The target is an 8-oxo-dGTP diphosphatase from Betaproteobacteria, an enzyme that breaks down an oxidized nucleotide before it can enter DNA. The site considered here is a group of strands and their neighboring loops, and the binder is a nanobody of 115 residues.

Target sequence: MSERQPVDVAVGVLIDADDRFLLTSRPEGKVYAGHWEFPGGKLEAGESVEQALRRELHEELGITIGPAVPWKVEIVDYPHARVRLHFCKVLHWQGAFEMRERQQMAWQTLPVQVGPVLPGTVPVLGWLAAERGFTGATH

Starting nanobody: QVQLQESGGGLVQAGGSLRLSCAASGSNVRIIPMTWYRQAPGKQREWVATMFSDEPDKYASSVEGRFTLSRDNAKNTVYLQMNSLKPEDTAVYYCNLDLAYLDYWGQGTQVTVSS

Predicted structure:
């Protein structure tokens, strides 16, 4: 008995000098439009997690990231695919943010002030809360 | 791997009806969010309707009241019932699944509405 081969995905947790993290909204015309998530995307053939994240964040946000620091890996069975999510912290980047996919962006602290958030965003907020000693509702 | 296949397109006179199907393979029978888009020649692809698993279905204002989403979980298929069709509904219709950073598209089905 074999399980579905997971699809690898890189997810960026961008953290600025004020310890805020970046959420982006899903653009108009997509399922869950207006819902907030961390930016990222699927690995292409032959890419490392860092290569994929650098490509995805340039395509989506217009920036060139520095190191993608491995943080968490989570495997989730969605109805449509088994996904291996590689969460990386990104503390440095170059360039000005451009919303190249008509999304919105917002720098956030806990509790998050934008909403609604995607269900997949909630566990990440929990991990940030644990690191930061935050005990209230994250969103 | 998820594959999406649209069917049910064709030629119909204005005021007529068609039912499009989007059959999904490689996903379970539970409801997954599914979106219909359409693209007319020389125009940008436009959102038509979204079936959610945990929210009310949504429709573009241009089709609201005329188009209705439904599903058959046993066949892993989502339907778009298109009534009171107009020439401006002429387009290739695509179904799309875009969730958890994965984006899948069908190949499209042509709908042509003659006056």
């Amino acid at each position: 008995m074999s399980e579905r081969q997971p699809v690898d995905v890189a997810v960026g947790v961008l953290i600025d000098a004020d310890d805020r993290f970046l959420l982006t909204s899903r653009p108009e015309g997509k399922v869950y439009a207006g819902h907030w998530e961390f930016p990222g995307g699927k690995l292409e053939a032959g890419e490392s997690v860092e290569q994929a994240l650098r490509r995805e964040l340039h395509e989506e946000l217009g920036i060139t990231i520095g190191p993608a620091v491995p943080w968490k890996v989570e495997i989730v069975d969605y109805p449509h695919a088994r996904v291996r999510l590689h969460f990386c912290k990104v503390l440095h980047w170059q360039g000005a943010f451009e919303m190249r996919e008509r999304q919105q962006m917002a720098w956030q602290t806990l509790p998050v002030q934008v909403g609604p958030v995607l269900p997949g965003t909630v566990p990440v907020l929990g991990w940030l809360a644990a690191e930061r000693g935050f005990t209230g509702a994250t969103h | 791997q998820v594959q999406l296949q649209e069917s049910g397109g064709g030629l119909v006179q204005a005021g007529g009806s068609l039912r499009l199907s989007c059959a999904a393979s490689g996903s379970n029978v539970r409801i997954i969010p599914m979106t219909w888009y359409r693209q007319a020649p020389g125009k940008q692809r436009e959102w038509v309707a979204t079936m959610f698993s945990d929210e009310p279905d949504k429709y573009a204002s241009s089709v609201e009241g005329r188009f209705t989403l439904s599903r058959d979980n046993a066949k892993n298929t989502v339907y778009l019932q298109m009534n009171s069709l107009k020439p401006e509904d002429t387009a290739v219709y695509y179904c799309n699944l875009d969730l958890a950073y994965l984006d899948y598209w069908g190949q499209g089905t042509q709908v042509t509405v003659s006056s």

The target's strands contribute Val7, Val9, Val11, Arg26, Gly40 to Lys42, Tyr78, Val83 and Leu85, among others, while its loops include Gly29 to Tyr32, Phe38, Pro79 and His80. Numbering is sequential along each chain and follows no antibody scheme. All structures and binding changes described here are computed, not measured. The starting nanobody has no reliably predicted position on the target.

## Step 1: Ala100Gly

Ala100Gly removes a methyl group from the binder's CDR3, where no contacts can yet be assigned. The variant is predicted to bind less tightly than the starting design. Its placement is also uncertain, so contacts cannot explain the result, and alanine stays.

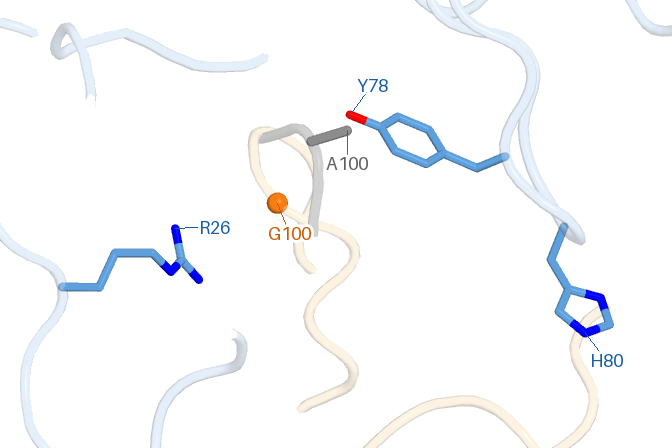
Ala100Gly near target Arg26, Tyr78 and His80, with the old side chain gray, the new one orange and target residues blue. These views use one predicted model apiece and draw its polar contacts as dashes; a bond that most other predictions lack is treated as absent in the text.

## Step 2: Ser27Arg and Leu102Gly

Ser27Arg adds a positive charge to CDR1, and Leu102Gly removes a hydrophobic side chain from CDR3; neither original residue has known partners. According to the model, the pair probably lowers affinity. No dependable binding mode emerges, the two effects cannot be separated, and both mutations are dropped.

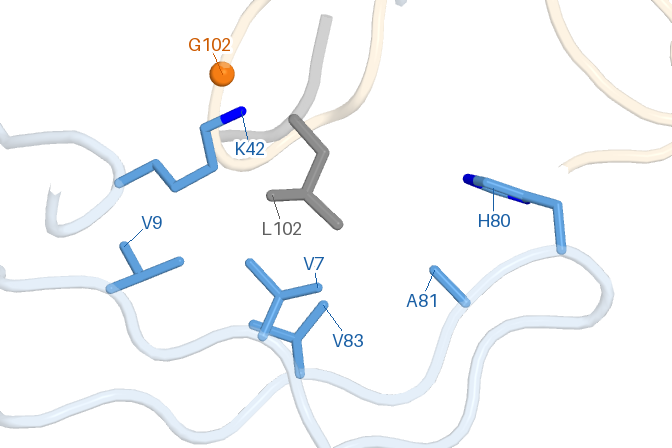
Leu102Gly near target Val7, Lys42, His80 and Val83.

## Step 3: Asn28Leu and Tyr101Ala

Asn28Leu makes CDR1 more hydrophobic, while Tyr101Ala takes an aromatic ring from CDR3, again at positions without assigned contacts. The predicted interaction suffers. The variant's position remains unresolved, which leaves the cause open, and the starting sequence is still the best design so far.

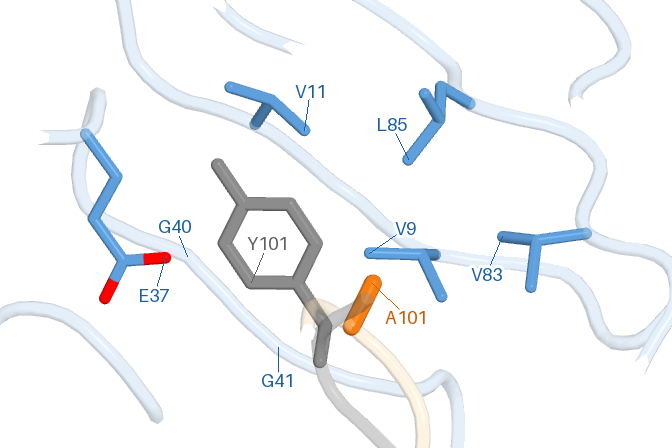
Tyr101Ala near target Val9, Val11, Gly40, Gly41 and Leu85.

## Step 4: Ile31Leu and Leu99Tyr

Ile31Leu shifts a side-chain branch in CDR1, and Leu99Tyr introduces an aromatic ring into CDR3. Neither old residue has defined contacts. The result is an improvement in predicted binding, and both mutations are carried forward.

The nanobody now takes up a well-defined position. Its Leu31 rests on target Pro79, while its Tyr99 lies against target Tyr32, Tyr78 and His80 and forms a backbone hydrogen bond with that histidine. A ring plausibly suits this aromatic cluster, although neither mutation is tested alone.

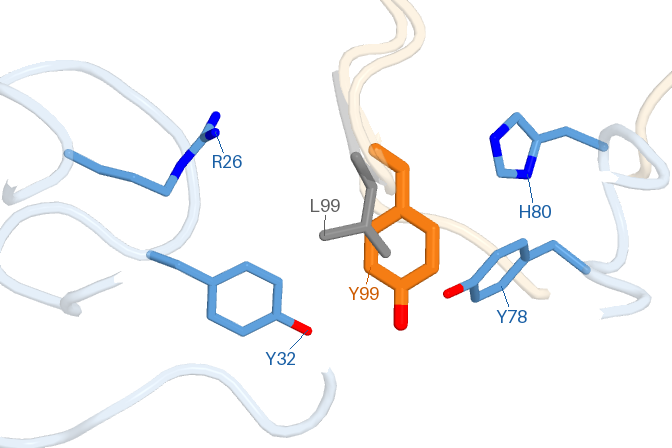
Leu99Tyr with target Arg26, Tyr32, Tyr78 and His80.

## Step 5: Tyr101Gly

Tyr101Gly removes a binder side chain that touches target Val9, Val11, Gly40, Gly41 and Leu85 and hydrogen-bonds to the backbone of target Phe38. Predicted binding is greatly reduced, and the model can no longer place the nanobody reliably. Tyrosine probably acts as an anchor, covering a nonpolar surface with its ring while satisfying a backbone polar group. It is retained.

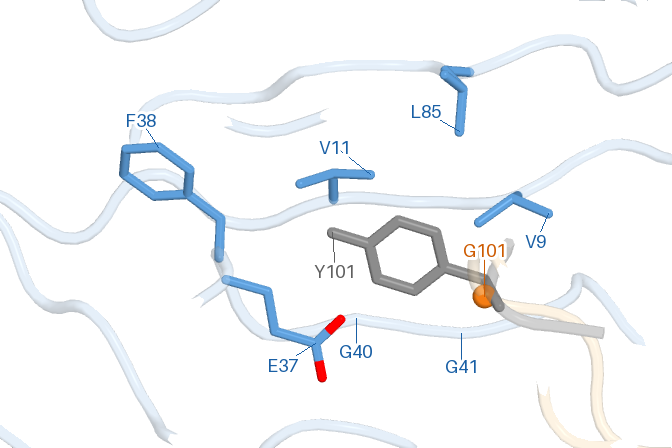
Tyr101Gly with target Val9, Val11, Phe38, Gly40, Gly41 and Leu85.

## Step 6: Leu102Met

Leu102Met substitutes a flexible, unbranched chain for the binder leucine that meets target Val7, Lys42, His80 and Val83. The variant is expected to bind less tightly than the best design so far, and its placement becomes uncertain. Hydrophobicity alone seems insufficient here, perhaps because leucine's compact shape fits between these residues. Leucine stays.

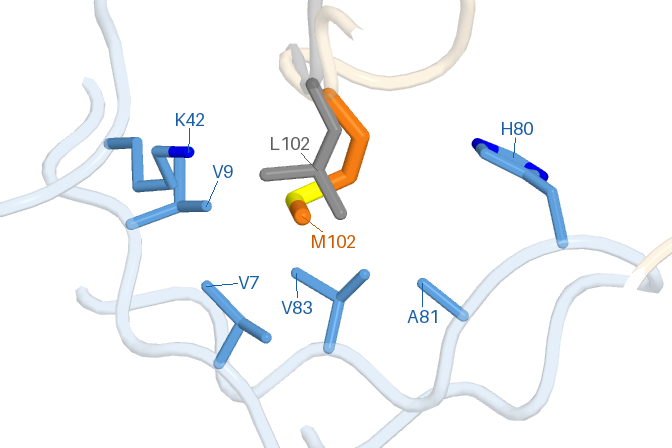
Leu102Met with target Val7, Lys42, His80 and Val83.

## Step 7: Ile32Val and Ser53Pro

Ile32Val shortens a CDR1 residue that touches target Pro79 and His80, and Ser53Pro alters a CDR2 residue with no consistent partner. The model suggests that the pair raises affinity, and both are kept.

Binder Val32 meets only target Pro79 at this stage, and binder Pro53 makes no lasting contact. Proline may stiffen CDR2, but the contacts do not account for the gain.

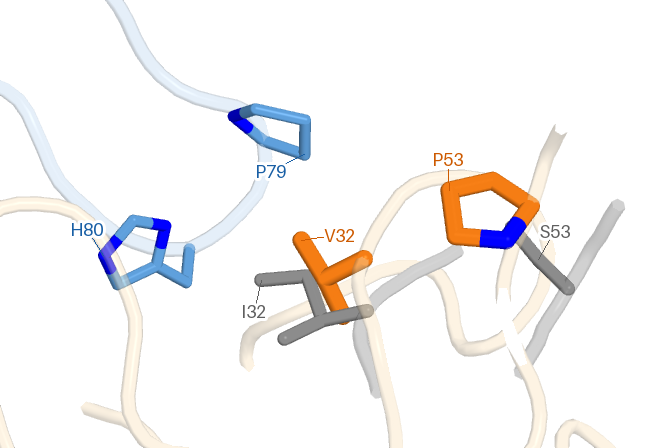
Ile32Val and Ser53Pro, shown with target Pro79 and His80.

## Step 8: Ser27Asn and Leu102Phe

Ser27Asn enlarges a binder residue beside target His80. Leu102Phe replaces the leucine that currently touches target Val7, Lys42 and His80. The modelled interaction suffers badly, and neither mutation is kept.

Binder Asn27 still meets target His80, and the phenylalanine adds target Ala81 and Val83 to leucine's partners. More contact therefore need not mean a better fit. The ring may crowd this spot, though the asparagine could also be responsible.

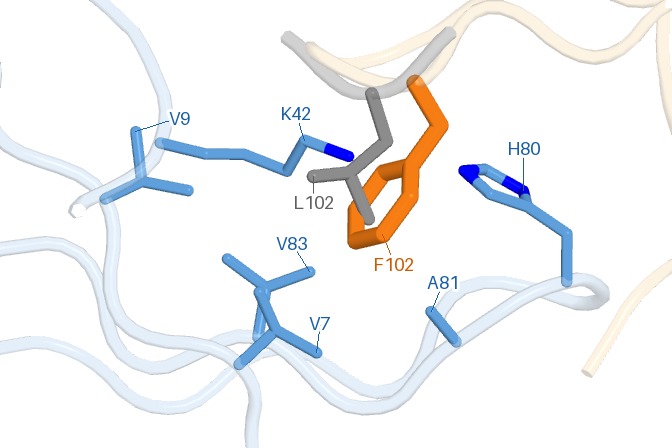
Leu102Phe with target Val7, Lys42, His80, Ala81 and Val83.

## Step 9: Pro33Ile and Phe52Trp

Pro33Ile in CDR1 and Phe52Trp in CDR2 change two binder residues that both lie against target Val31 and Tyr32. Predicted binding deteriorates sharply, so the originals remain.

The isoleucine preserves both contacts, but the tryptophan holds neither. Binder Asp98 also leaves target Val31 and gains a salt bridge to target Lys30, while binder Val32 reaches target His80. The larger ring may not fit against the target loop, or losing proline may loosen CDR1.

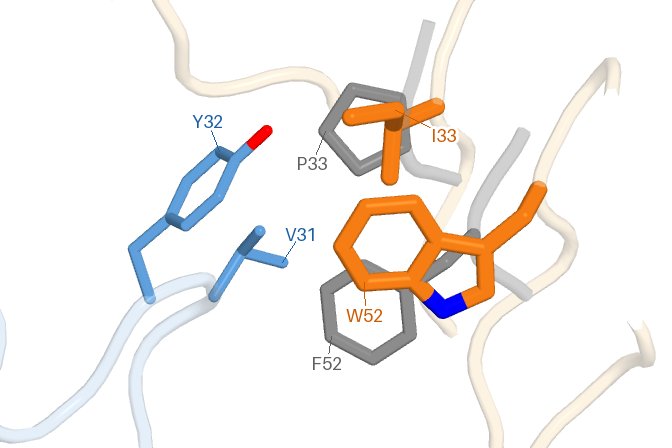
Pro33Ile and Phe52Trp with target Val31 and Tyr32.

## Step 10: Ser27Arg

Ser27Arg, now made alone, replaces the small binder residue touching target His80. Binding is tentatively predicted to weaken, and serine stays.

The arginine forms a salt bridge with target Asp77, hydrogen-bonds to the backbone of target Tyr78 and touches target Pro79, His80 and Ala81. Binder Val2, Asp98 and Leu102 also gain interactions. These additions do not explain the decline, although immobilizing and desolvating a long, charged chain may cost more than it returns.

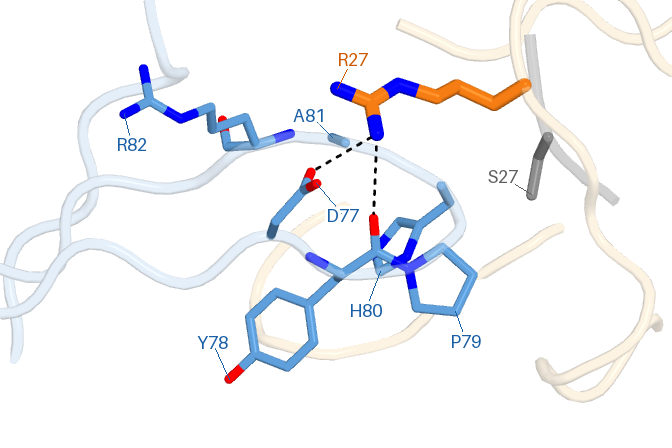
Ser27Arg with target Asp77, Tyr78, Pro79, His80 and Ala81.

## Step 11: Asn28Ile and Asp57Thr

Asn28Ile replaces a polar CDR1 residue that only grazes target Pro79, and Asp57Thr removes a CDR2 charge with no regular target contact. The variant is predicted to bind more tightly and becomes the best design so far.

Binder Ile28 settles against target Pro79 and His80, while binder Thr57 still has no stable partner. Elsewhere, binder Ser27 leaves target His80 and binder Leu102 regains target Val83. A hydrophobic side chain plausibly covers the proline and histidine rings well. However, the threonine may contribute, and the earlier variant with leucine at position 28, which also lacked binder Tyr101, fared worse.

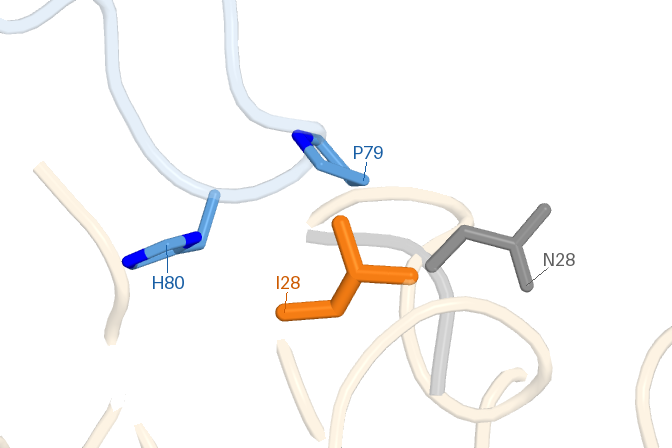
Asn28Ile with target Pro79 and His80.

## Step 12: Lys58Gln and Tyr99Pro

Lys58Gln neutralizes a binder residue with no persistent contact. Tyr99Pro replaces the binder residue that meets target Tyr32, Tyr78 and His80 and hydrogen-bonds to His80 through its backbone. In the model, affinity probably falls steeply, and both mutations are discarded.

The complex loses its defined arrangement. Proline is the likelier cause, since it removes the aromatic ring, restricts the backbone and has no amide hydrogen to donate.

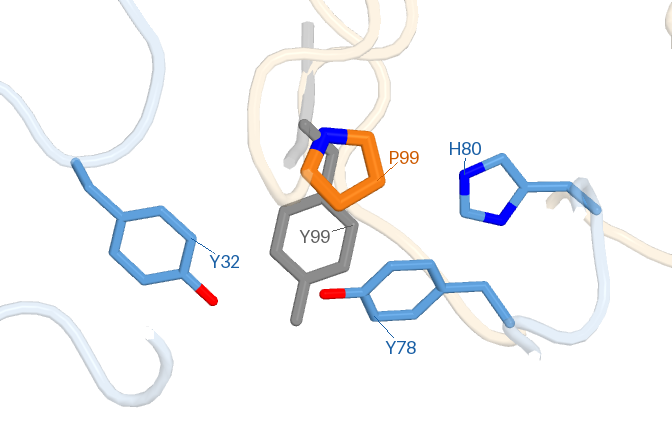
Tyr99Pro with target Tyr32, Tyr78 and His80.

## Step 13: Asp98Tyr and Leu102Met

Asp98Tyr replaces the binder aspartate that forms a salt bridge with target Arg26 and touches target Val31. Leu102Met again changes the leucine beside target Val7, Lys42, His80 and Val83. The predicted interaction suffers greatly, and neither is adopted.

No reliable placement survives. Methionine alone caused a smaller decline in an earlier design, which suggests that exchanging the acid for a bulky neutral ring adds to the damage.

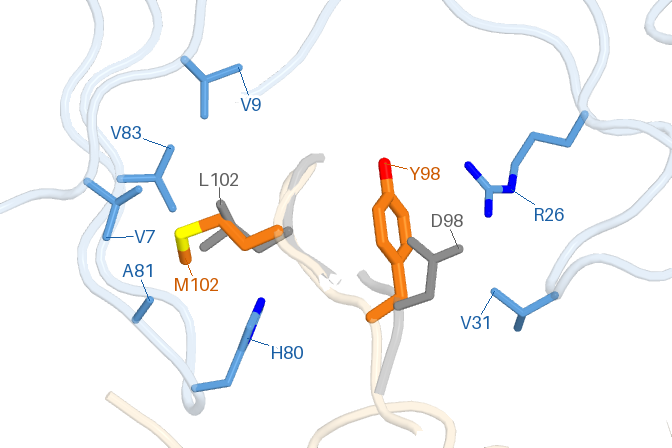
Asp98Tyr and Leu102Met, laid onto the earlier design's pose, with target Val7, Arg26, Val31, His80 and Val83.

## Step 14: Leu31Ile and Asp98Thr

Leu31Ile restores the starting residue at the binder position touching target Pro79. Asp98Thr puts a small neutral residue in place of the aspartate paired with target Arg26. Here predicted binding deteriorates markedly, and both mutations are rejected.

The isoleucine still touches target Pro79 and the threonine still touches target Val31, but the salt bridge is gone. Target His80 also loses binder Ile28 and gains binder Tyr104. Both variants lacking Asp98 fare much worse, which points to its charge, although each carries a second mutation.

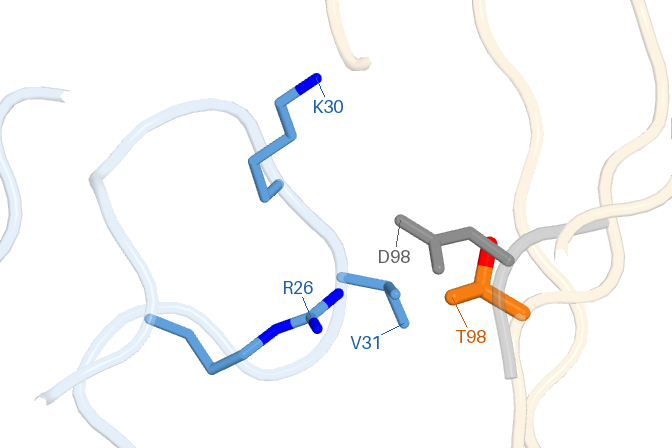
Asp98Thr with target Arg26, Lys30 and Val31.

## Step 15: Arg30Gly

Arg30Gly removes a long, positively charged CDR1 side chain that has no sustained contact with the target. Binding is tentatively predicted to improve, and the mutation is kept. Glycine makes no stable contact either, so the interface offers no direct explanation. Greater backbone freedom may help CDR1 position its neighboring residues.

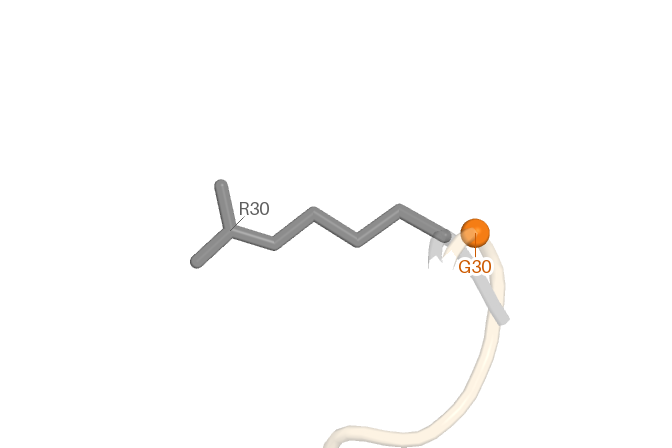
Arg30Gly, with no target residue close enough to be drawn.

## The resulting design

The best design overall carries Asn28Ile, Arg30Gly, Ile31Leu, Ile32Val, Ser53Pro, Asp57Thr and Leu99Tyr. It is predicted to bind far better than the starting nanobody, through a confidently modelled interface.

Final nanobody: QVQLQESGGGLVQAGGSLRLSCAASGSIVGLVPMTWYRQAPGKQREWVATMFPDEPTKYASSVEGRFTLSRDNAKNTVYLQMNSLKPEDTAVYYCNLDYAYLDYWGQGTQVTVSS

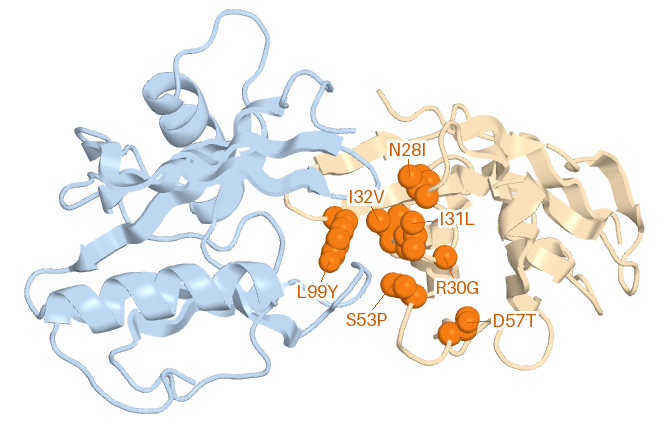
The final complex, with the target pale blue, the binder pale orange and side chains that differ from the start as orange spheres.

## What this target wants from a binder

The predictions favor an interface centered on CDR3. The clearest anchor is binder Tyr101, which covers target Val9, Val11 and Leu85 and bonds to the backbone of target Phe38. Around it, they favor an acid at binder position 98 for target Arg26, tyrosine at 99 for target Tyr32, Tyr78 and His80, alanine at 100 against target Tyr78, and leucine at 102 beside target Val7 and Val83.

In CDR1, the favored design places aliphatic side chains at 28, 31 and 32 around target Pro79, with 28 and 32 also reaching target His80, and has serine at 27 and glycine at 30. Binder Pro33 and Phe52 cover target Val31 and Tyr32, while framework Val2 meets target His80, and framework Tyr37 and Trp47 meet target Gly29.

The predictions argue against glycine at binder positions 100 and 101, methionine at 102 and arginine at 27. Paired mutations also caution against losing the charge at 98, placing proline at 99, or enlarging the side chains at 52 and 102. On this surface, the model favors side chains that fit over those that simply touch more of the target.